Designing a minibinder against a bacterial four-helix bundle protein

This site asks a binder to cover exposed nonpolar side chains on a helical surface that also carries charges of both signs. Burying the former is generally favorable, whereas burying a charge without a partner is costly. The target is a bacterial four-helix bundle protein, possibly one domain of a longer chain, and the binder has 68 residues.

Target sequence: MVRQPQHFPLWRDANRLLLAIEQAMRDFPRYHKYTLGTDLRRQAMAICQLVRRAAPRGDDQVARVTQLVEAVDDLKLQIQLGKELQAFQSFKHFQAISELVVAVGKQSGGWRTLVPGLACPV

Starting binder: MPEEFDDSRLSFDQLFELIAAFAIYKERREGGESPESIERALAEFERLARRYLGSDEEIEAFFRELEQ

Modelled complex:
């Protein structure tokens, strides 16, 4: 039986992603900080919460892991917008965030393939 | 005044793909994977970098920036 509740490494990386976003907010331009910056922070926190909520086994697990994967994809779009608006002042902050989004995306995507009863054929 | 690395000629998707490939290489190198596994990751990064950046000078500068 192959069960991979990858939630501890995923939980660690999701929290690191939230912290990396918090660090990047320190030099976000003022007029993006309280709009896009707030959205980025909110999305990263939501990802952490979804990692926790998807961990328990149960009828809801497929839906919650799917929501997590979608939330990570949505965060990537917000990061893209931030990059295109030149809101990330430090390439090093942008790089750290991007690497962590990749790590969280790989782990959540892998988790989705392992959850029994995935009903949606997308 | 020090200038940030200039990535303005890369699309977001190209830049993100390069960062993702480099992150895999870095993870394998630091995680003590086999030399063959590490080399495959580095080769994939180099393949993408050559395709998107076009010159050895640009590739080396980008590698150096990412390595920090």
């Amino acid at each position: 039986m192959v069960r991979q509740p990858q939630h501890f490494p995923l939980w660690r990386d999701a929290n690191r992603l939230l912290l990396a976003i918090e660090q990047a907010m320190r030099d976000f331009p003022r007029y993006h900080k309280y709009t896009l910056g707030t959205d980025l922070r909110r999305q990263a926190m939501a990802i952490c919460q979804l990692v926790r909520r998807a961990a328990p086994r149960g009828d809801d697990q497929v839906a919650r892991v799917t929501q997590l994967v979608e939330a990570v994809d949505d965060l990537k779009l917000q990061i893209q917008l931030g990059k295109e608006l030149q809101a990330f002042q430090s390439f090093k902050h942008f790089q750290a965030i991007s690497e962590l989004v990749v790590a969280v995306g790989k782990q959540s995507g892998g988790w989705r393939t392992l959850v029994p009863g995935l009903a949606c054929p997308v | 005044m020090p200038e940030e690395f200039d990535d303005s000629r890369l699309s977001f998707d190209q830049l993100f793909e390069l960062i993702a490939a480099f992150a895999i290489y870095k993870e394998r190198r630091e995680g003590g994977e086999s030399p063959e596994s590490i080399e495959r990751a580095l080769a994939e990064f180099e393949r993408l970098a050559r395709r998107y950046l076009g010159s050895d000078e640009e590739i080396e500068a980008f590698f150096r920036e990412l390595e920090q």

All structures here are computed, and every statement about binding is a prediction from a modeled interface, not a measurement.

The binder initially lays helix 1 along the target from Phe91 and Phe94 to Val102, with helix 3 and the terminal loops contributing near Phe91. Each trial mutates the binder and is compared with the reference, the best design so far.

Trial 1. For L15M, predicted affinity is sharply down. The binder's Leu15, in helix 1, rests against the target's Phe91 and Phe94, whereas methionine holds only Phe91. Both side chains are nonpolar, so the branched shape of leucine probably matters for reaching the two rings together.

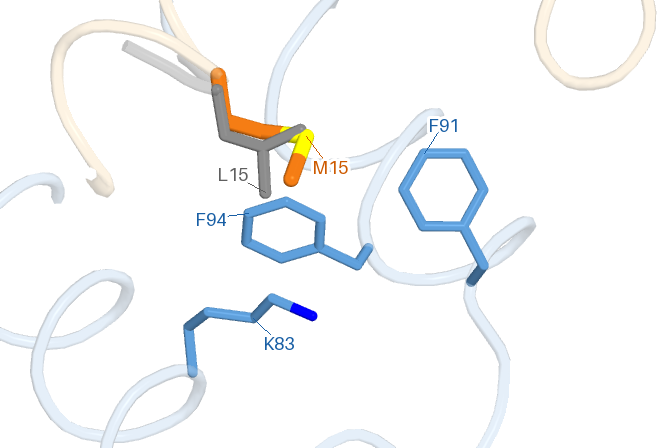
L15M beside target Lys83, Phe91 and Phe94, with the old side chain gray, the new one orange and target residues blue. Each close-up shows one of several predicted models, with close polar atoms joined by dashes; the text goes by what most predictions agree on, which may be fewer bonds.

Trial 2. Following E4Q, predicted binding is essentially unaltered. Glu4, in the binder's opening loop, only grazes the target's Gln89 and Phe91, and glutamine makes no lasting contact. The charge here seems to matter little, and the starting design remains the reference.

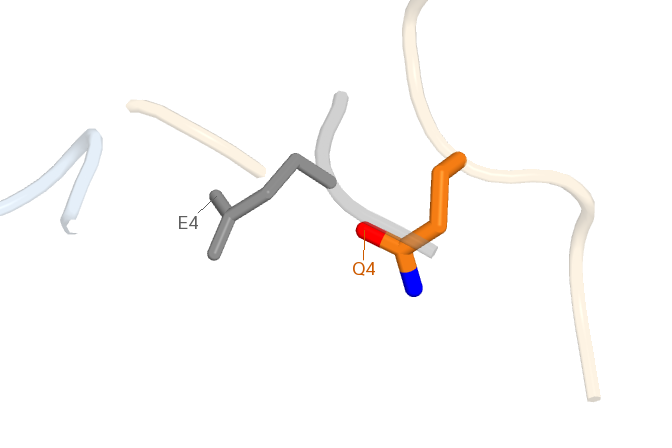
E4Q, with the old binder overlaid on the new pose and no target residue near enough to draw.

Trial 3. The computed affinity of F16W/L66F comes out behind the reference. In binder helix 1, Trp16 keeps phenylalanine's contacts with the target's Lys76, Ser98 and Val102 and adds Val101. In helix 3, Phe66 still meets target Phe91 and Gln95 and reaches Glu99, but loses leucine's backbone hydrogen bond to Gln95, which binder Glu65 now makes. Contacts with target Ile79, Gln95 and Glu99 lapse along helix 1. This trial alone cannot separate the two mutations.

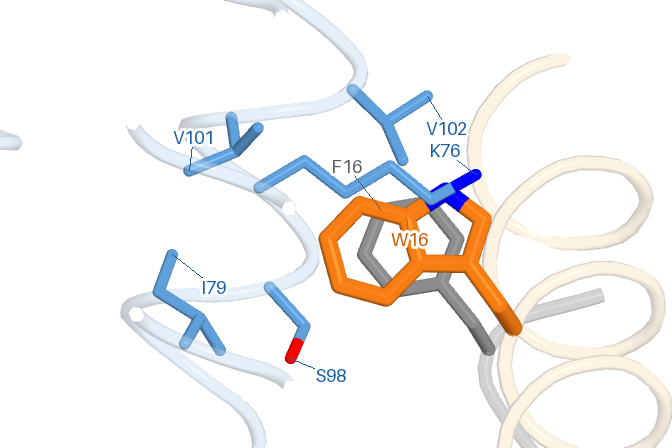
F16W among target Lys76, Ile79, Ser98, Val101 and Val102.

Trial 4. When I19S is introduced, predicted binding declines steeply. The binder's Ile19 sits midway along helix 1, against the target's Phe94, Gln95 and Ser98. With serine, the model finds no reliable placement for the binder. A small polar side chain presumably leaves the center of the interface unfilled.

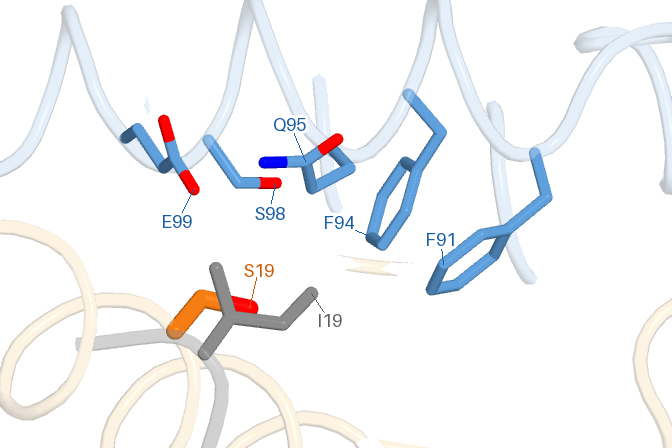
I19S near target Phe91, Phe94, Gln95, Ser98 and Glu99.

Trial 5. Under F16W/K26R, the interface is expected to become stronger. The binder's Trp16 again adds target Val101, and Arg26, further along helix 1, preserves lysine's salt bridge to target Glu99. Binder Ile19 loses touch with Gln95. The broader tryptophan ring plausibly covers more nonpolar surface, although neither mutation is tested alone here. This variant becomes the reference.

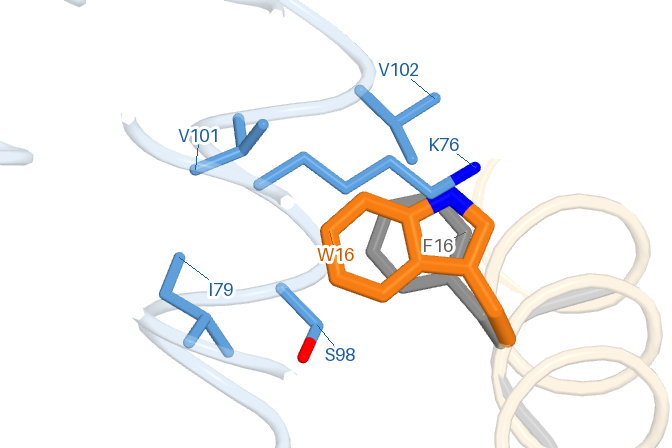
F16W with target Lys76, Ile79, Ser98, Val101 and Val102.

Trial 6. L15E/L66Y/E67I sends predicted affinity far down, and no dependable pose emerges. The binder gives up both leucines that lie against the target's Phe91, while its Glu67 had no stable contact to lose. A carboxylate facing two aromatic rings at position 15 is a likely problem, but the other mutations may contribute.

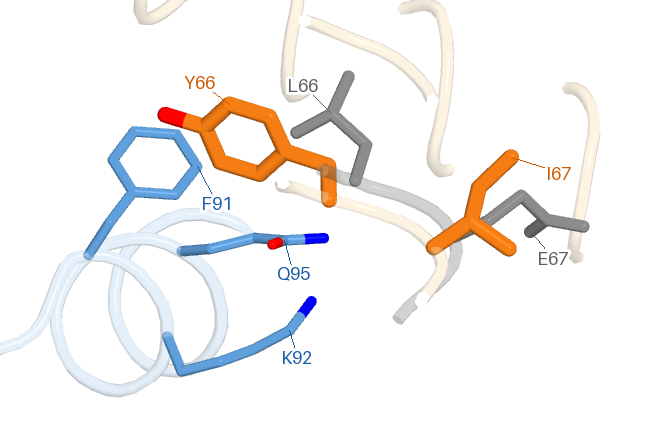
L66Y and E67I, overlaid on the earlier design's pose, near target Phe91, Lys92 and Gln95.

Trial 7. Following E27R, predicted binding is enhanced. In binder helix 1, Glu27 pairs with the target's Lys106, whereas arginine pairs with its Asp13. Binder Phe12 also loses contact with target Ile79. One salt bridge replaces another, so the gain may reflect a better reach or charge environment for arginine. The reference now includes E27R.

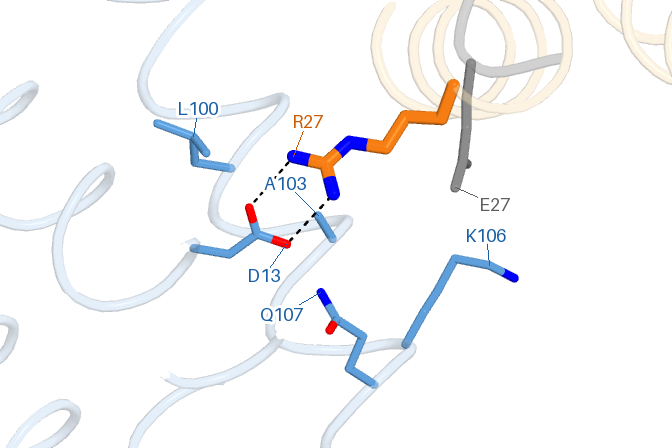
E27R with target Asp13, Leu100, Ala103, Lys106 and Gln107.

Trial 8. Set against the reference, D7E/F22Y/E65K comes out ahead in computed affinity. In the binder's loop, Glu7 retains aspartate's salt bridge to target Lys83 and its contact with Phe91. In helix 1, Tyr22 settles against target Glu99, which phenylalanine only brushes. In helix 3, Lys65 lies on Phe91 as glutamate does, and binder Ile19 now reaches that ring too. Closer packing may explain the gain, but no single mutation can be credited. All three are carried forward.

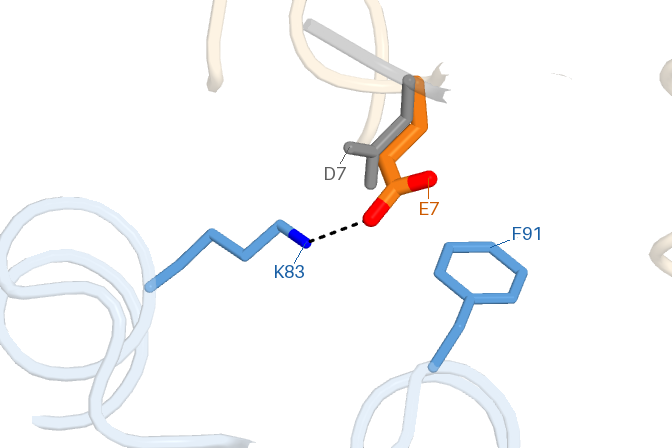
D7E beside target Lys83 and Phe91.

Trial 9. With A23S/L66F, predicted binding declines. The binder's Ser23, in helix 1, touches target Glu99 as alanine does, and Phe66 keeps leucine's contacts with Phe91 and Gln95, hydrogen bond included. The differences lie elsewhere: binder Ile19 trades target Phe91 for Glu99, and binder Arg27 comes near the like-charged target Arg12. The bulkier ring may nudge the binder out of position.

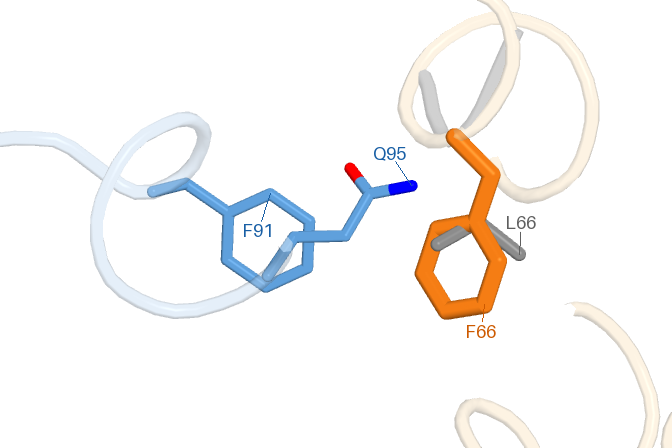
L66F beside target Phe91 and Gln95.

Trial 10. Under F12R/L15M/E67Q, the interface is expected to become much weaker, and the model cannot place the binder with confidence. The binder's Phe12, in helix 1, normally nestles among the target's Gln80, Lys83 and Phe94. Arginine would bring positive charge beside that lysine. However, L15M is already damaging alone in trial 1, so the cost of F12R, or of changing the noncontacting Glu67, is unknown.

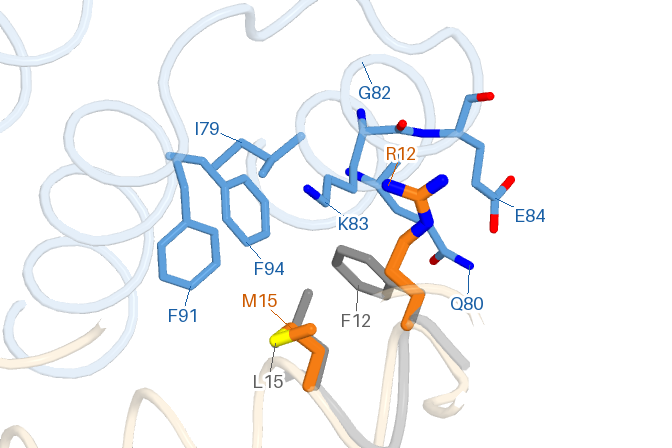
F12R and L15M, overlaid on the earlier design's pose, near target Gln80, Lys83, Phe91 and Phe94.

Trial 11. For A23S, predicted affinity is flat. The binder's serine keeps alanine's contact with target Glu99, so either small side chain appears to fit, and the reference stands. Binder Ile19 leaves Phe91 without evident cost. This points to L66F as the main liability in trial 9, and probably in trial 3.

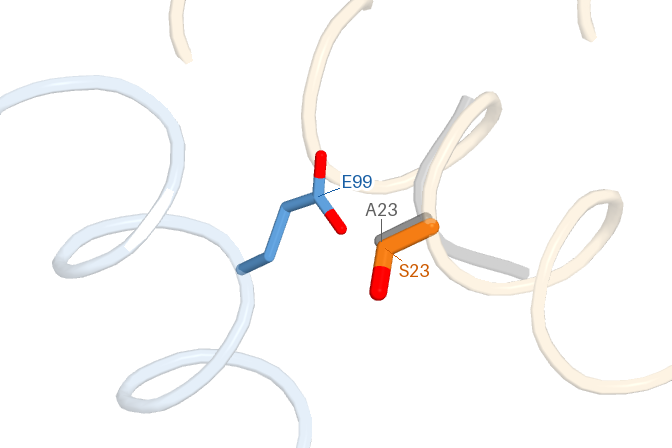
A23S beside target Glu99.

Trial 12. Following I24D/R27F/L66T, predicted binding is greatly reduced. In binder helix 1, Asp24 turns isoleucine's packing against target Lys106 into a salt bridge, but Phe27 forfeits the bridge to Asp13. In helix 3, Thr66 still touches target Gln95 but loses both the hydrogen bond and Phe91. Binder Tyr22 also leaves Glu99. The new ion pair apparently cannot offset these losses.

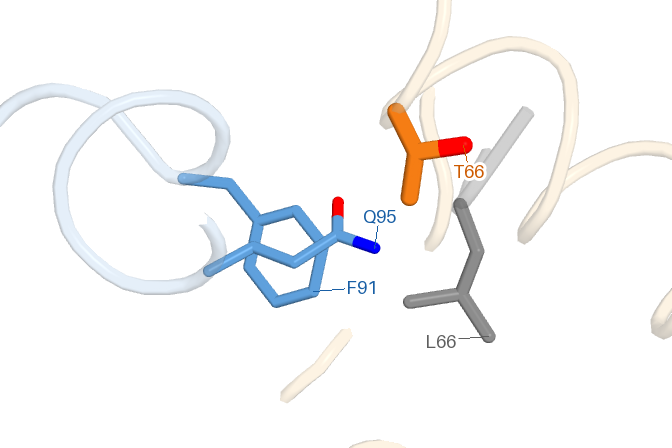
L66T near target Phe91 and Gln95.

Trial 13. The computed affinity of E57R comes out about even with the reference, which is retained. Neither glutamate nor arginine at this position in binder helix 3 engages the target steadily, which probably explains why reversing the charge is tolerated.

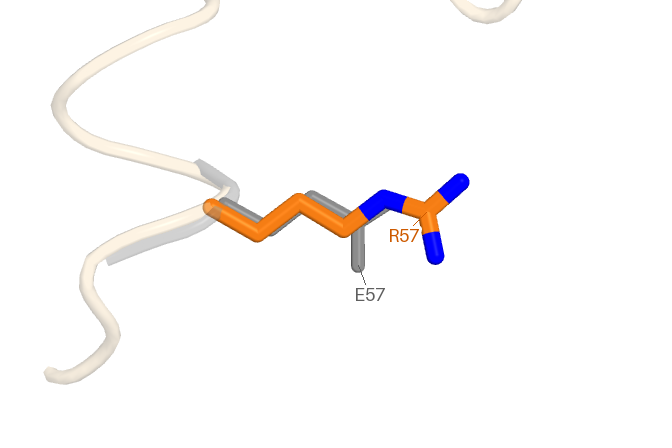
E57R, with no target residue within drawing range.

Trial 14. When A20I/E67A is introduced, predicted binding drops steeply. The binder's Ile20, in helix 1, meets target Val102 just as alanine does, and position 67 stays clear of the target. Binder Trp16 gains contact with Phe94 and a hydrogen bond to Ser98, while Tyr22 loses Glu99. These contacts do not explain so large a fall, though isoleucine may be wedging apart helices that alanine lets approach closely.

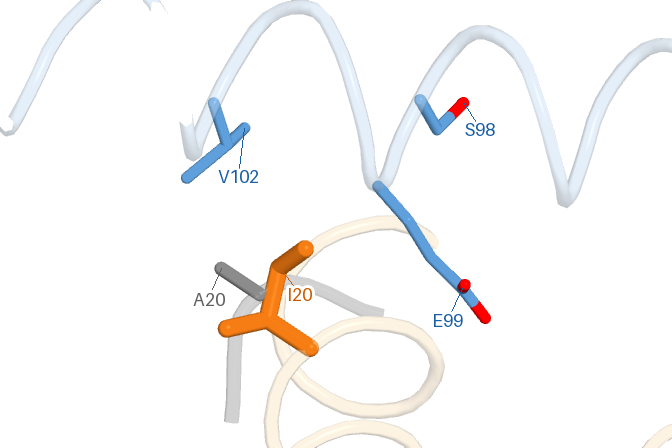
A20I near target Ser98, Glu99 and Val102.

Trial 15. Under R26K, the interface is expected to be neither stronger nor weaker, and the reference keeps arginine. Either cation on the binder forms the salt bridge to target Glu99. Since undoing K26R makes little difference here, F16W is the likelier source of the gain in trial 5.

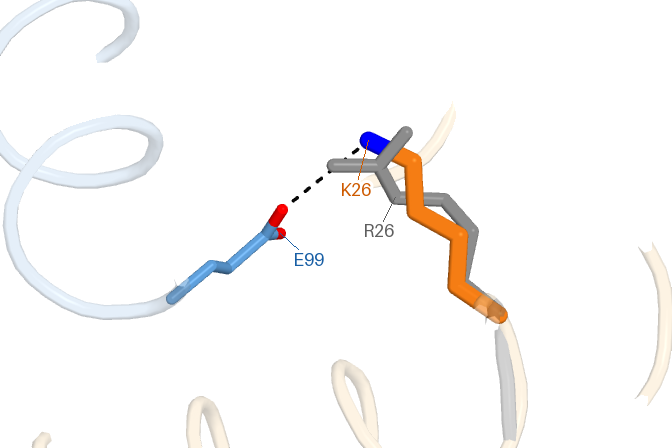
R26K beside target Glu99.

Trial 16. With Y22N/K65I/L66R, predicted affinity is far down. The binder's Asn22 only skims target Glu99, where tyrosine makes firm contact, and Ile65 keeps Phe91 while adding Lys92. Binder Arg66 forms a salt bridge to Glu99 and still touches Gln95, but gives up Phe91 and the hydrogen bond. Lost packing at positions 22 and 66 may outweigh the new bridge and the contacts gained elsewhere.

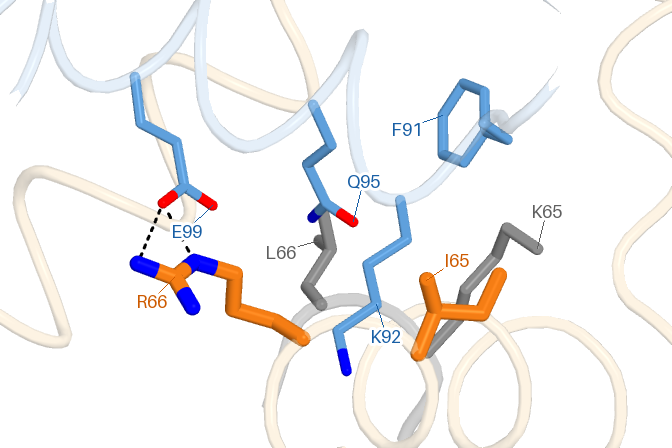
L66R and K65I near target Phe91, Lys92, Gln95 and Glu99, with the old binder overlaid on the new pose.

Trial 17. Following L15V/A20L, predicted binding is severely reduced. The binder's shorter Val15 scarcely reaches target Phe91 and Phe94, while Leu20 keeps Val102. As in trial 14, binder Trp16 gains Phe94 and a hydrogen bond to Ser98, and Tyr22 loses Glu99. The bridge from binder Arg27 to Asp13 also breaks. The recurring pattern suggests that bulk at position 20 displaces helix 1, although either mutation could drive the loss.

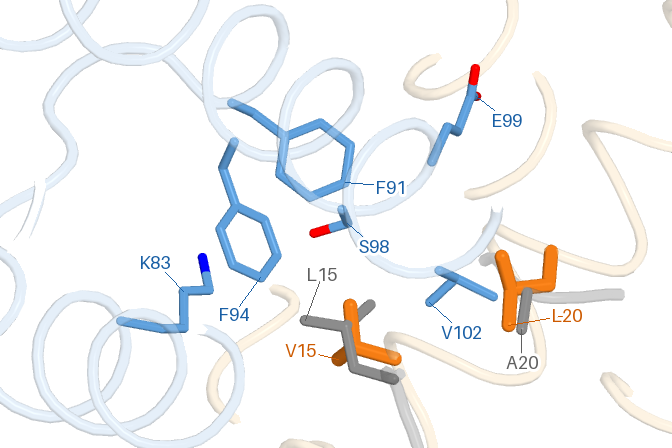
L15V and A20L near target Phe91, Phe94, Ser98 and Val102.

The best design is the reference established in trial 8, carrying D7E/F16W/F22Y/K26R/E27R/E65K. It is predicted to bind far better than the start, through a confidently modeled interface.

Final binder: MPEEFDESRLSFDQLWELIAAYAIYRRRREGGESPESIERALAEFERLARRYLGSDEEIEAFFRKLEQ

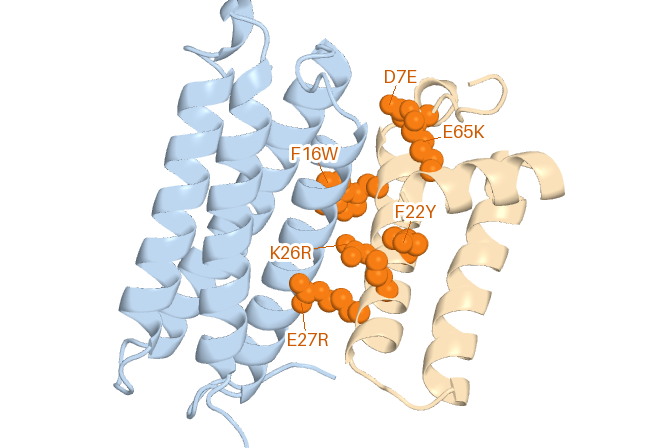
The final complex, with the target pale blue, the binder pale orange and side chains that differ from the start as orange spheres.

The predictions favor a closely fitted nonpolar core over the target's Phe91, Phe94, Val101 and Val102. On the binder, this means leucine at 15 and isoleucine at 19, which have the most direct evidence, together with tryptophan at 16 and leucine at 66. Phenylalanine at 12 and alanine at 20 also appear worth keeping, although they change only alongside other mutations.

Around that core, the predictions favor complementary charges: an acid at binder position 7 for target Lys83, lysine or arginine at 26 for Glu99, and arginine at 27 for Asp13. Tyr22 and Lys65 belong to a favorable combination, while positions 4, 23 and 57 tolerate the changes tried. The models argue against reshaping Leu15, making position 19 small and polar, enlarging positions 20 or 66, and accepting a new salt bridge at the expense of packing on the target's Phe91.